# Fitting a minibinder to a thiamine pyrophosphate-binding protein

How can a small protein grip a surface that mixes oily side chains with polar ones? Covering nonpolar groups releases water, but covering polar groups costs them their hydrogen bonds unless the binder supplies replacements. This site, on a thiamine pyrophosphate-binding protein from Hymenobacteraceae, presents both kinds across helices, strands and loops.

Target sequence: MILQAVIDIAEICARKGVQDVVLSPGSRCAPLTLAFARHPQLRVRTVPDERSAAFIGLGMAQQTGKPVVLVCTSGTAAYNYAPAVAEAFYQNIPLLVLTADRPPEWIDQLDGQTIRQSHIYGGHVKRSLDFPVDATHPDSQWHAARLVNEALNEAYAFPEGPVHSTFAARTFLSRGRRGVCLCF

The starting binder has 71 residues and meets the site with strands and loops.

Starting sequence: GRFIEEIMTLDELIQFAADNNLDLTEDDFSEENQDPIYGYWAFESYKDGIFILIMAYLNDDGTYDVDALVQ

The two are predicted to dock like this:
Amino acid sequence: MILQAVIDIAEICARKGVQDVVLSPGSRCAPLTLAFARHPQLRVRTVPDERSAAFIGLGMAQQTGKPVVLVCTSGTAAYNYAPAVAEAFYQNIPLLVLTADRPPEWIDQLDGQTIRQSHIYGGHVKRSLDFPVDATHPDSQWHAARLVNEALNEAYAFPEGPVHSTFAARTFLSRGRRGVCLCF
Amino acid sequence: GRFIEEIMTLDELIQFAADNNLDLTEDDFSEENQDPIYGYWAFESYKDGIFILIMAYLNDDGTYDVDALVQ
């Protein structure tokens, strides 16, 4: 079951005027992919090649003047967004780049998908934000929602530009509870 | 796109995937393919302009909570 905080990300994006989402599939971003694709107000396009996906999203944002959301998994996929993110920065085009990362205990393993993702775009984004690692607690869920709002406000704020938000895998899922018992 | 949120047995899940041109076998649900933190499996295919994504989470009774997208 997809965590409510992830569902709320898609809702906040829609409420703040995002129309277009470009998804590049991957196992670690499956929860984000499902949350965005299920939203009735968002136009979701799947583009497997991340470099192409980012330039498609750039073009959409340039034409509409509204932020476009890019979603991919961690690793070299996120790095393939960098040329389009740099272009968005210098052209003042609003993008929200959402990358799904592994939890901190997995980041340093040798794997093409486990490079450090925080701040990978350097000075080519207006802001880099790290979402809470564990968003199952109500306070953490409220904090995650506030960060998405902040990210979109930054992307829209003059001069417009790209913003990067990193999500750890632990923020995506909750197990369905058997029964309705609240275990205090 | 078409969204599915259902509880399935493994056999139902494999058949659901097959009905949507994603060929899975029981071996695809090995611990090796399971997310090491959250325990879900995710499978995807992009064929003939049709995208399918299946996210499956194993319940204690041996069924799967399935979230799927066919686009």

All structures and binding changes here come from a model's assessment of each interface, not from measurement. Every mutation is in the binder, and each design is compared with the parent, the best design so far.

## Leucine 69 to phenylalanine

Leu69, on the binder's fourth strand, rests against the target's Ala37. What happens when it becomes aromatic?

Prediction: Computed binding goes up sharply, and this design becomes the parent. Phe69 keeps the Ala37 contact and reaches the target's Val44, probably covering more nonpolar surface. The binder also repositions, bringing its Phe3 against target Ile2 and Leu34 while giving up a salt bridge to target Arg38.

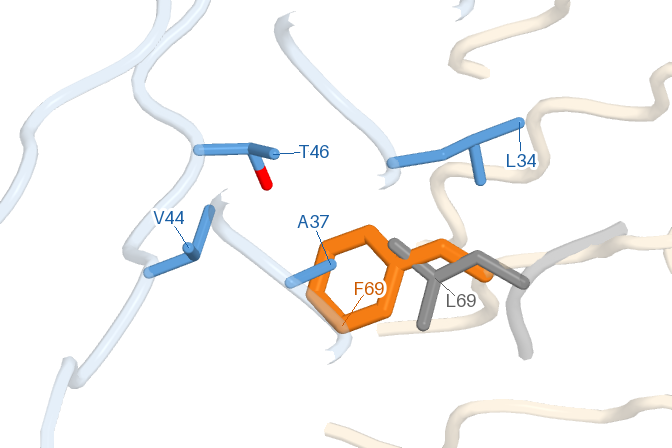
Leucine 69 to phenylalanine near Leu34, Ala37, Val44 and Thr46, with the old side chain gray, the new one orange and target residues blue. Here and below, any dashes link polar atoms that lie close in one sampled model; the text goes by what most predictions agree on, which may be fewer bonds.

## Glutamate 44 to leucine

Glu44, on the second strand, hydrogen-bonds to the backbone of target Gly26. How does a hydrocarbon side chain compare?

Prediction: The mutation is expected to hurt binding, so the parent stays. Leu44 lies against target Pro25 and Gly26, but that contact apparently cannot repay the lost hydrogen bond.

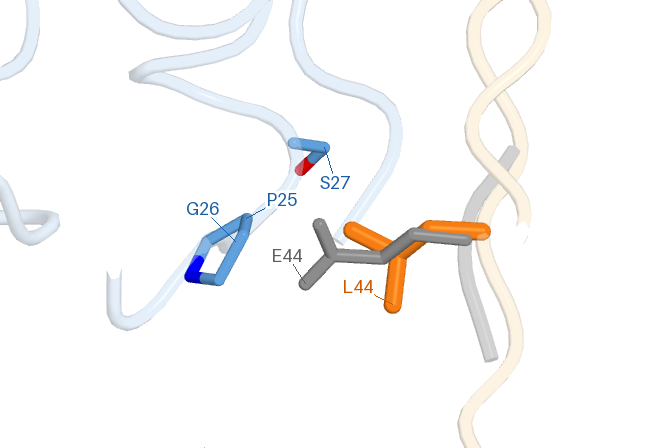
Glutamate 44 to leucine beside target Pro25, Gly26 and Ser27.

## Alanine 68 to leucine

Ala68, on the fourth strand, only grazes the target's Leu34. What does extra bulk do here?

Prediction: Computed binding goes down, and the mutation is dropped. Leu68 finds no lasting partner. The binder shifts and its Phe3 leaves target Ile2 and Leu34, so the cost may be indirect.

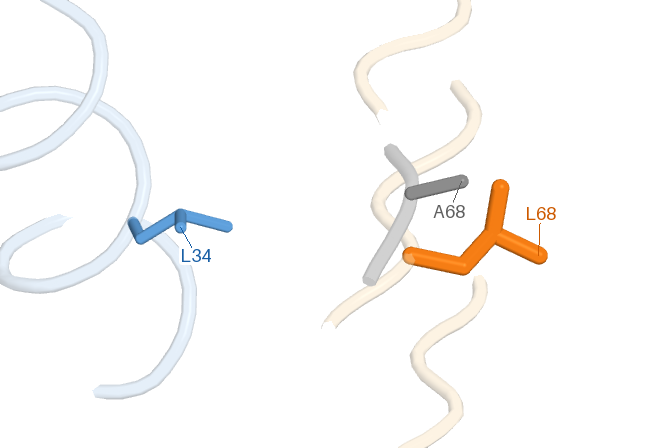
Alanine 68 to leucine near target Leu34.

## Phenylalanine 69 to glutamine

The parent's Phe69 covers target Ala37 and Val44. How does a polar amide fare in its place?

Prediction: This is a far poorer predicted binder, and Phe69 is retained. The model cannot place the design reliably, leaving its contacts unknown. An amide is plausibly a poor match for two hydrocarbon side chains.

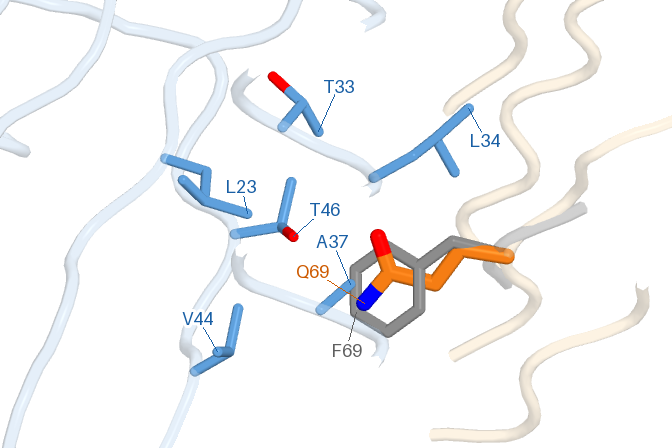
Phenylalanine 69 to glutamine, with target residues including Leu34, Ala37 and Val44.

## Glutamine 71 to asparagine

Gln71 ends the fourth strand. It hydrogen-bonds to the target's Val44 backbone and to both backbone and side chain of Thr46, and touches Arg45. What follows from shortening it by one carbon?

Prediction: Predicted binding is greatly reduced, and the parent is unchanged. Asn71 merely brushes target Val44 and Thr46. The lost hydrogen bonds are the likely cause: the same amide group need not find the same geometry.

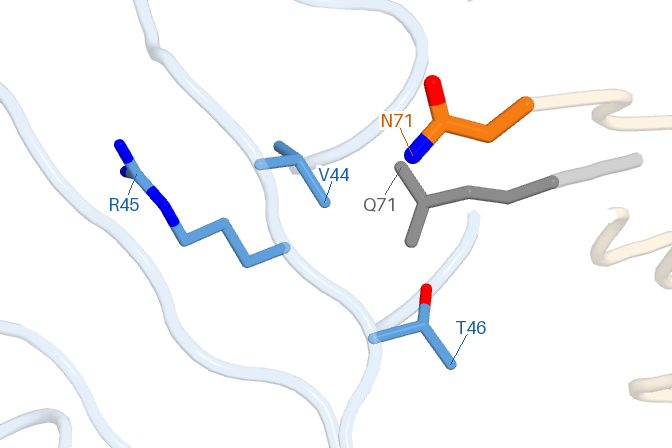
Glutamine 71 to asparagine beside target Val44, Arg45 and Thr46.

## Phenylalanine 51 to glutamine

Phe51, on the third strand, sits against target Pro25 and Thr46. What if glutamine replaces the ring?

Prediction: The mutation is predicted to weaken binding severely and is discarded. No dependable arrangement of the complex emerges. Aromatic faces pack well against proline, and a flexible amide probably cannot supply that fit.

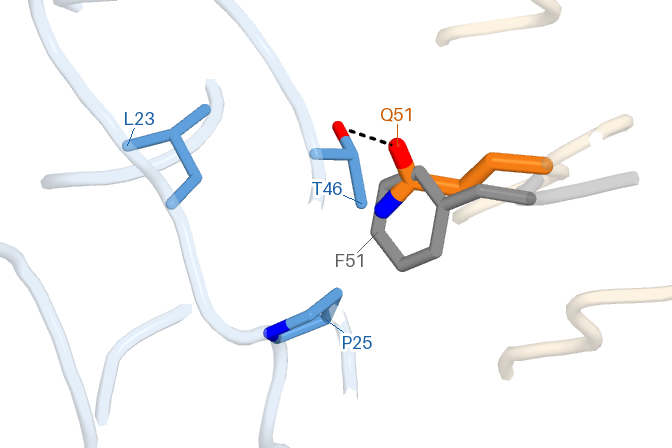
Phenylalanine 51 to glutamine near target Leu23, Pro25 and Thr46.

## Glycine 39 to lysine, leucine 53 to phenylalanine and glutamine 71 to aspartate

Gly39, in a loop, skims target Arg178 and Gly179. Leu53, on the third strand, meets target Ala30, Thr33 and Leu34, while Gln71 hydrogen-bonds to target Val44 and Thr46. What do these mutations do together?

Prediction: Computed binding falls steeply, and none is carried forward. The binder's placement is too uncertain to read contacts from. Crowding at 53 or a positive charge near target Arg178 could contribute, but no single mutation can be blamed.

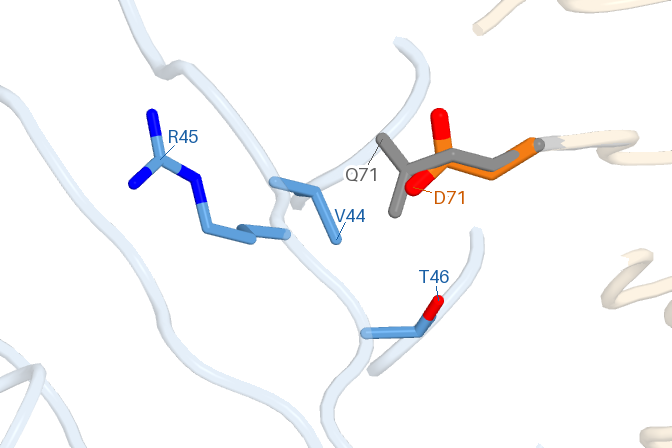
Glutamine 71 to aspartate, with the variant laid onto the parent's pose, beside target Val44, Arg45 and Thr46.

## Glutamine 34 to leucine, leucine 53 to isoleucine and tyrosine 57 to proline

The binder's Gln34, in a loop, lightly touches target Arg178, and Leu53 meets target Ala30, Thr33 and Leu34. Tyr57, on the third strand, lies against target Met1 and hydrogen-bonds to its backbone. How does this combination fare?

Prediction: It is a poorer predicted binder, so the parent stands. The new leucine at 34 has no steady partner, Ile53 keeps the old contacts, and Pro57 leaves Met1 and just grazes target Arg177. Proline lacks the backbone NH used in strand pairing, making it a suspect, though its effect is not isolated.

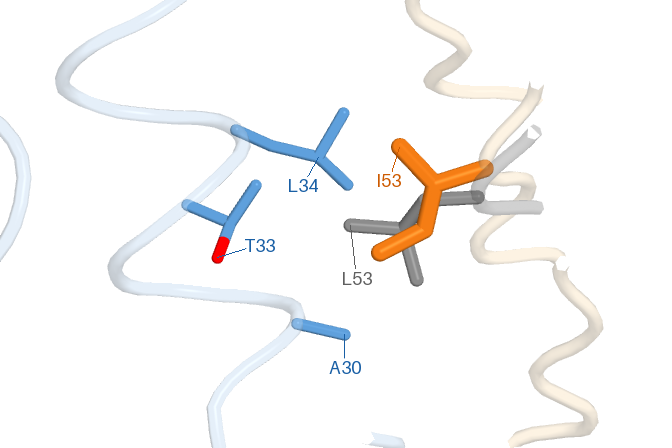
Leucine 53 to isoleucine against target Ala30, Thr33 and Leu34.

## Isoleucine 7 to threonine, leucine 53 to valine and glutamine 71 to aspartate

Ile7, on the first strand, has no steady target contact. Leu53 meets target Ala30, Thr33 and Leu34, and Gln71 hydrogen-bonds to target Val44 and Thr46. What happens when all three shrink?

Prediction: Predicted binding is improved, and this design becomes the parent. Thr7 also lacks a partner, while Val53 keeps Ala30 and Leu34 but releases Thr33. Asp71 hydrogen-bonds to the backbone and side chain of Thr46, which asparagine did not manage, so length alone cannot explain that position. Smaller side chains may let the binder settle differently, but the credit belongs to the set.

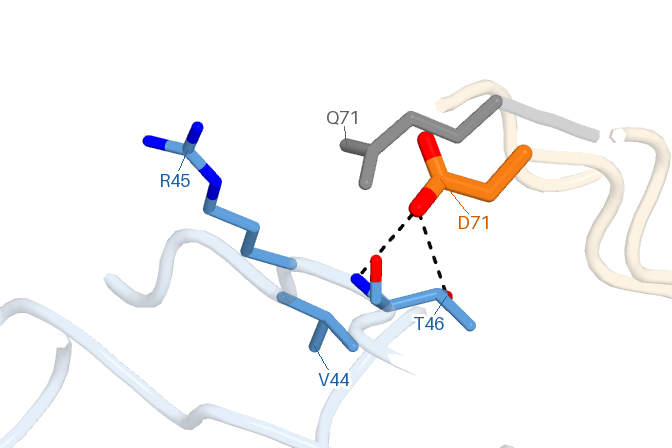
Glutamine 71 to aspartate next to target Val44, Arg45 and Thr46.

## Glutamate 44 to isoleucine

In this parent, Glu44 touches target Pro25 and hydrogen-bonds to the Gly26 backbone. What does isoleucine do there?

Prediction: It is expected to hurt binding badly, and Glu44 stays. The binder moves, and Ile44 meets target Ala30 and forms a backbone-to-backbone hydrogen bond with Cys181. These contacts apparently do not replace the bond to Gly26.

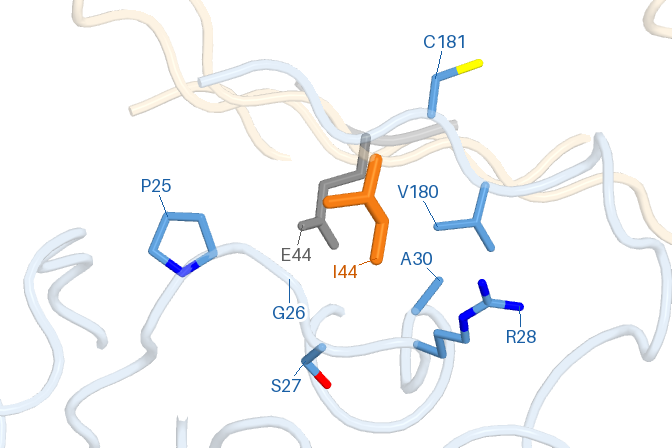
Glutamate 44 to isoleucine, with target residues including Pro25, Gly26, Ala30 and Cys181.

## Phenylalanine 3 to tyrosine

Phe3, on the first strand, lies across target Leu34, Ala37 and Arg38. What difference does a hydroxyl make?

Prediction: The mutation is predicted to strengthen binding, giving a new parent. Tyr3 keeps the same partners, and the binder adjusts so that its Tyr57 touches target Met1. A hydroxyl may suit the polar surroundings of Arg38, but no new hydrogen bond appears and the contacts do not clearly explain the gain.

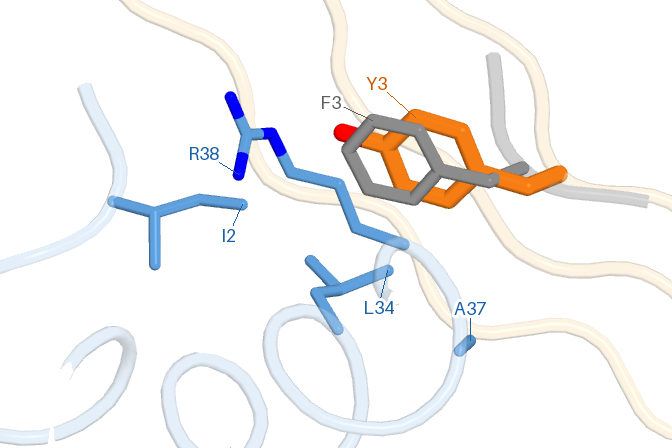
Phenylalanine 3 to tyrosine near target Ile2, Leu34, Ala37 and Arg38.

## Glutamine 34 to arginine

The binder's loop residue Gln34 now has no steady target contact. Does a positive charge matter here?

Prediction: Predicted binding is essentially unchanged, and the parent is kept. Arg34 finds no lasting partner either, which probably explains the indifference. A new contact between binder Asp28 and target Arg177 brings no evident benefit.

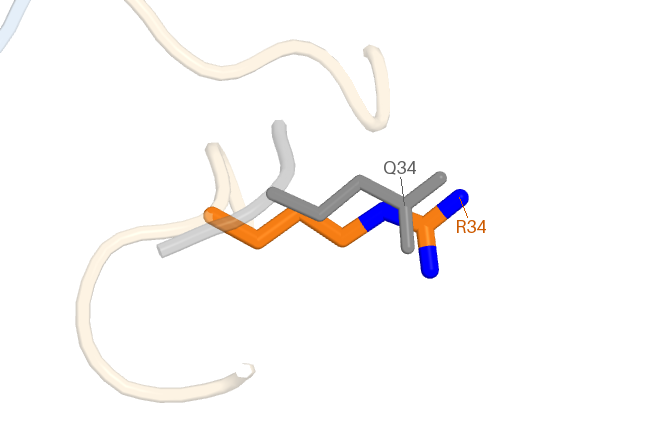
Glutamine 34 to arginine, with no target residue close enough to be drawn.

## Valine 53 to phenylalanine

Val53 sits against Ala30 and Leu34 on a target helix. How does a large ring compare?

Prediction: Computed binding drops sharply, so Val53 remains. Phe53 touches the same residues, but the binder is displaced and its Asp67 leaves target Ile2. The ring is probably too bulky, which would also fit the earlier combination containing it.

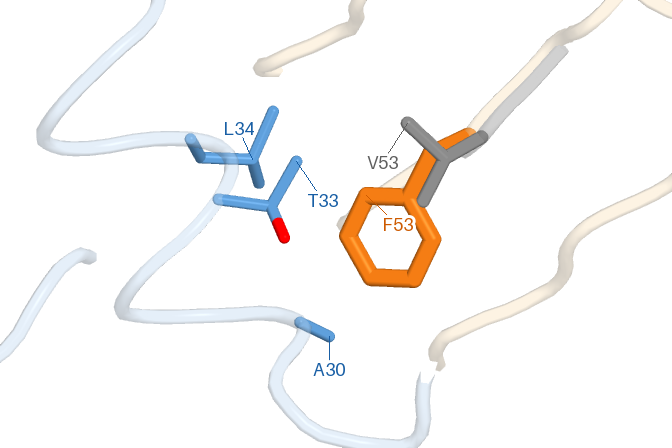
Valine 53 to phenylalanine against target Ala30, Thr33 and Leu34.

## Tyrosine 46 to alanine

The binder's Tyr46, on the second strand, spans target Pro25, Thr46 and Pro48. What happens when it is cut back to a methyl group?

Prediction: The design is a much poorer predicted binder and is set aside. Ala46 reaches only Pro25, presumably leaving bare the surface that the ring covered.

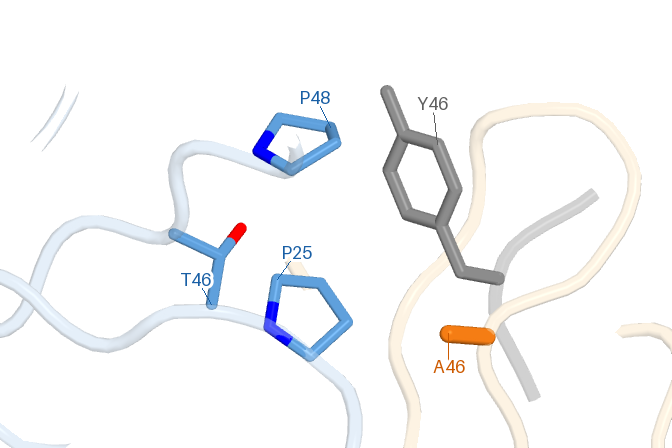
Tyrosine 46 to alanine near target Pro25, Thr46 and Pro48.

## Tyrosine 46 to arginine

With Tyr46 still lying across target Pro25, Thr46 and Pro48, how does a long, charged replacement fare?

Prediction: Computed binding goes down, though less than with alanine, and tyrosine is retained. Arg46 touches both prolines but misses the target's Thr46. Its long chain and flat guanidinium group may partly imitate the ring.

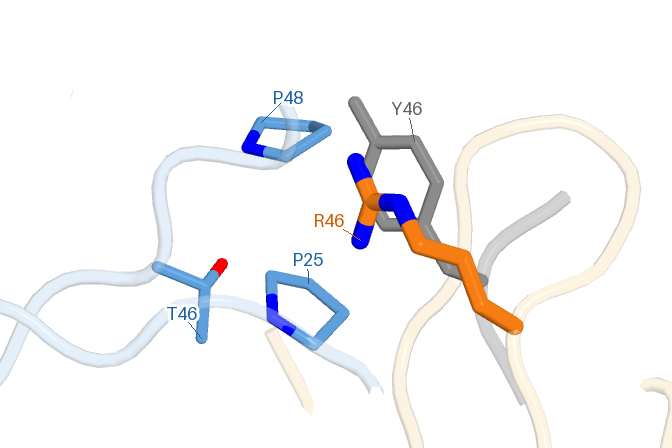
Tyrosine 46 to arginine near target Pro25, Thr46 and Pro48.

## Tyrosine 46 to leucine

What if leucine takes over from Tyr46 against target Pro25, Thr46 and Pro48?

Prediction: Predicted binding is strongly reduced, and the parent holds. Leu46 meets the same prolines as arginine, so the contacts alone do not explain its larger loss. The series suggests that breadth and flatness matter more here than oiliness.

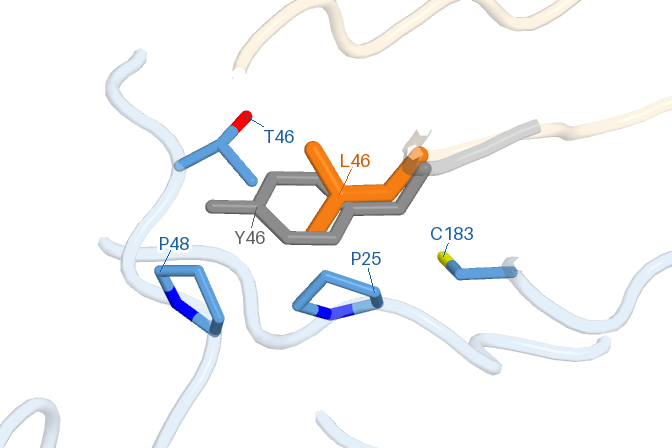
Tyrosine 46 to leucine near target Pro25, Thr46, Pro48 and Cys183.

## Glutamate 44 to tyrosine

Glu44 hydrogen-bonds to the target's Gly26 backbone. What does an aromatic side chain with a polar tip do instead?

Prediction: It is predicted to weaken binding greatly and is not adopted. Tyr44 rests against target Gly26 and Ser27 without that bond, and binder Phe51 slips off target Leu23. Every replacement tried loses the Gly26 hydrogen bond, suggesting that the carboxylate anchors this loop.

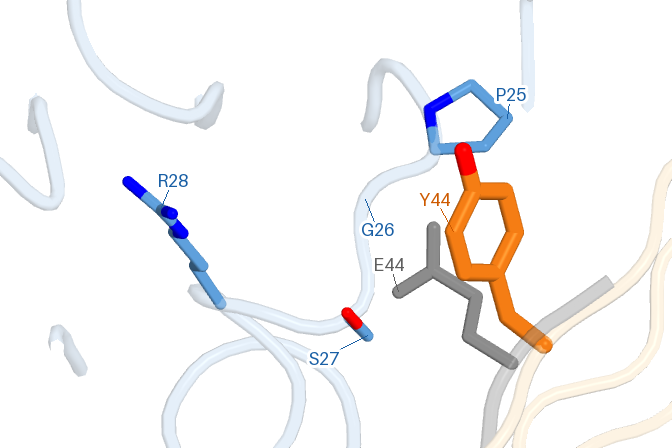
Glutamate 44 to tyrosine beside target Pro25, Gly26, Ser27 and Arg28.

## What does this target want from a binder?

The best design carries phenylalanine 3 to tyrosine, isoleucine 7 to threonine, leucine 53 to valine, leucine 69 to phenylalanine and glutamine 71 to aspartate. It is a far better predicted binder than the start, with a confidently modelled interface.

Final sequence: GRYIEETMTLDELIQFAADNNLDLTEDDFSEENQDPIYGYWAFESYKDGIFIVIMAYLNDDGTYDVDAFVD

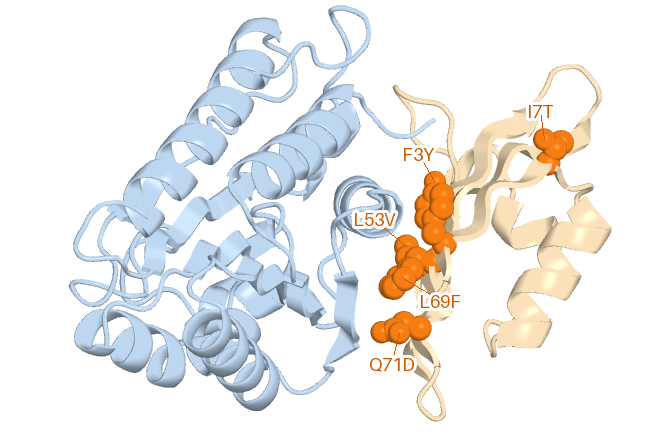
The final complex, with the target pale blue, the binder pale orange and side chains that differ from the start as orange spheres.

The predictions favor aromatic rings at four binder positions: Tyr3 over target Leu34, Ala37 and Arg38; Tyr46 across Pro25, Thr46 and Pro48; Phe51 against Leu23, Pro25 and Thr46; and Phe69 on Ala37 and Val44. Facing target Ala30 and Leu34, they favor a compact aliphatic residue at 53, beside Met55, whose contacts with target Ile2, Pro31 and Leu34 were not tested by mutation.

They also favor well-placed hydrogen bonds, from Glu44 to the target's Gly26 backbone and from position 71 to its Thr46. Aspartate or glutamine can make the latter, although aspartate's advantage appears only in combination.

The modelled results argue against glutamine at 51 or 69, asparagine at 71, extra bulk at 53 or 68, removing the ring at 46, and trading the carboxylate at 44 for nonpolar contact.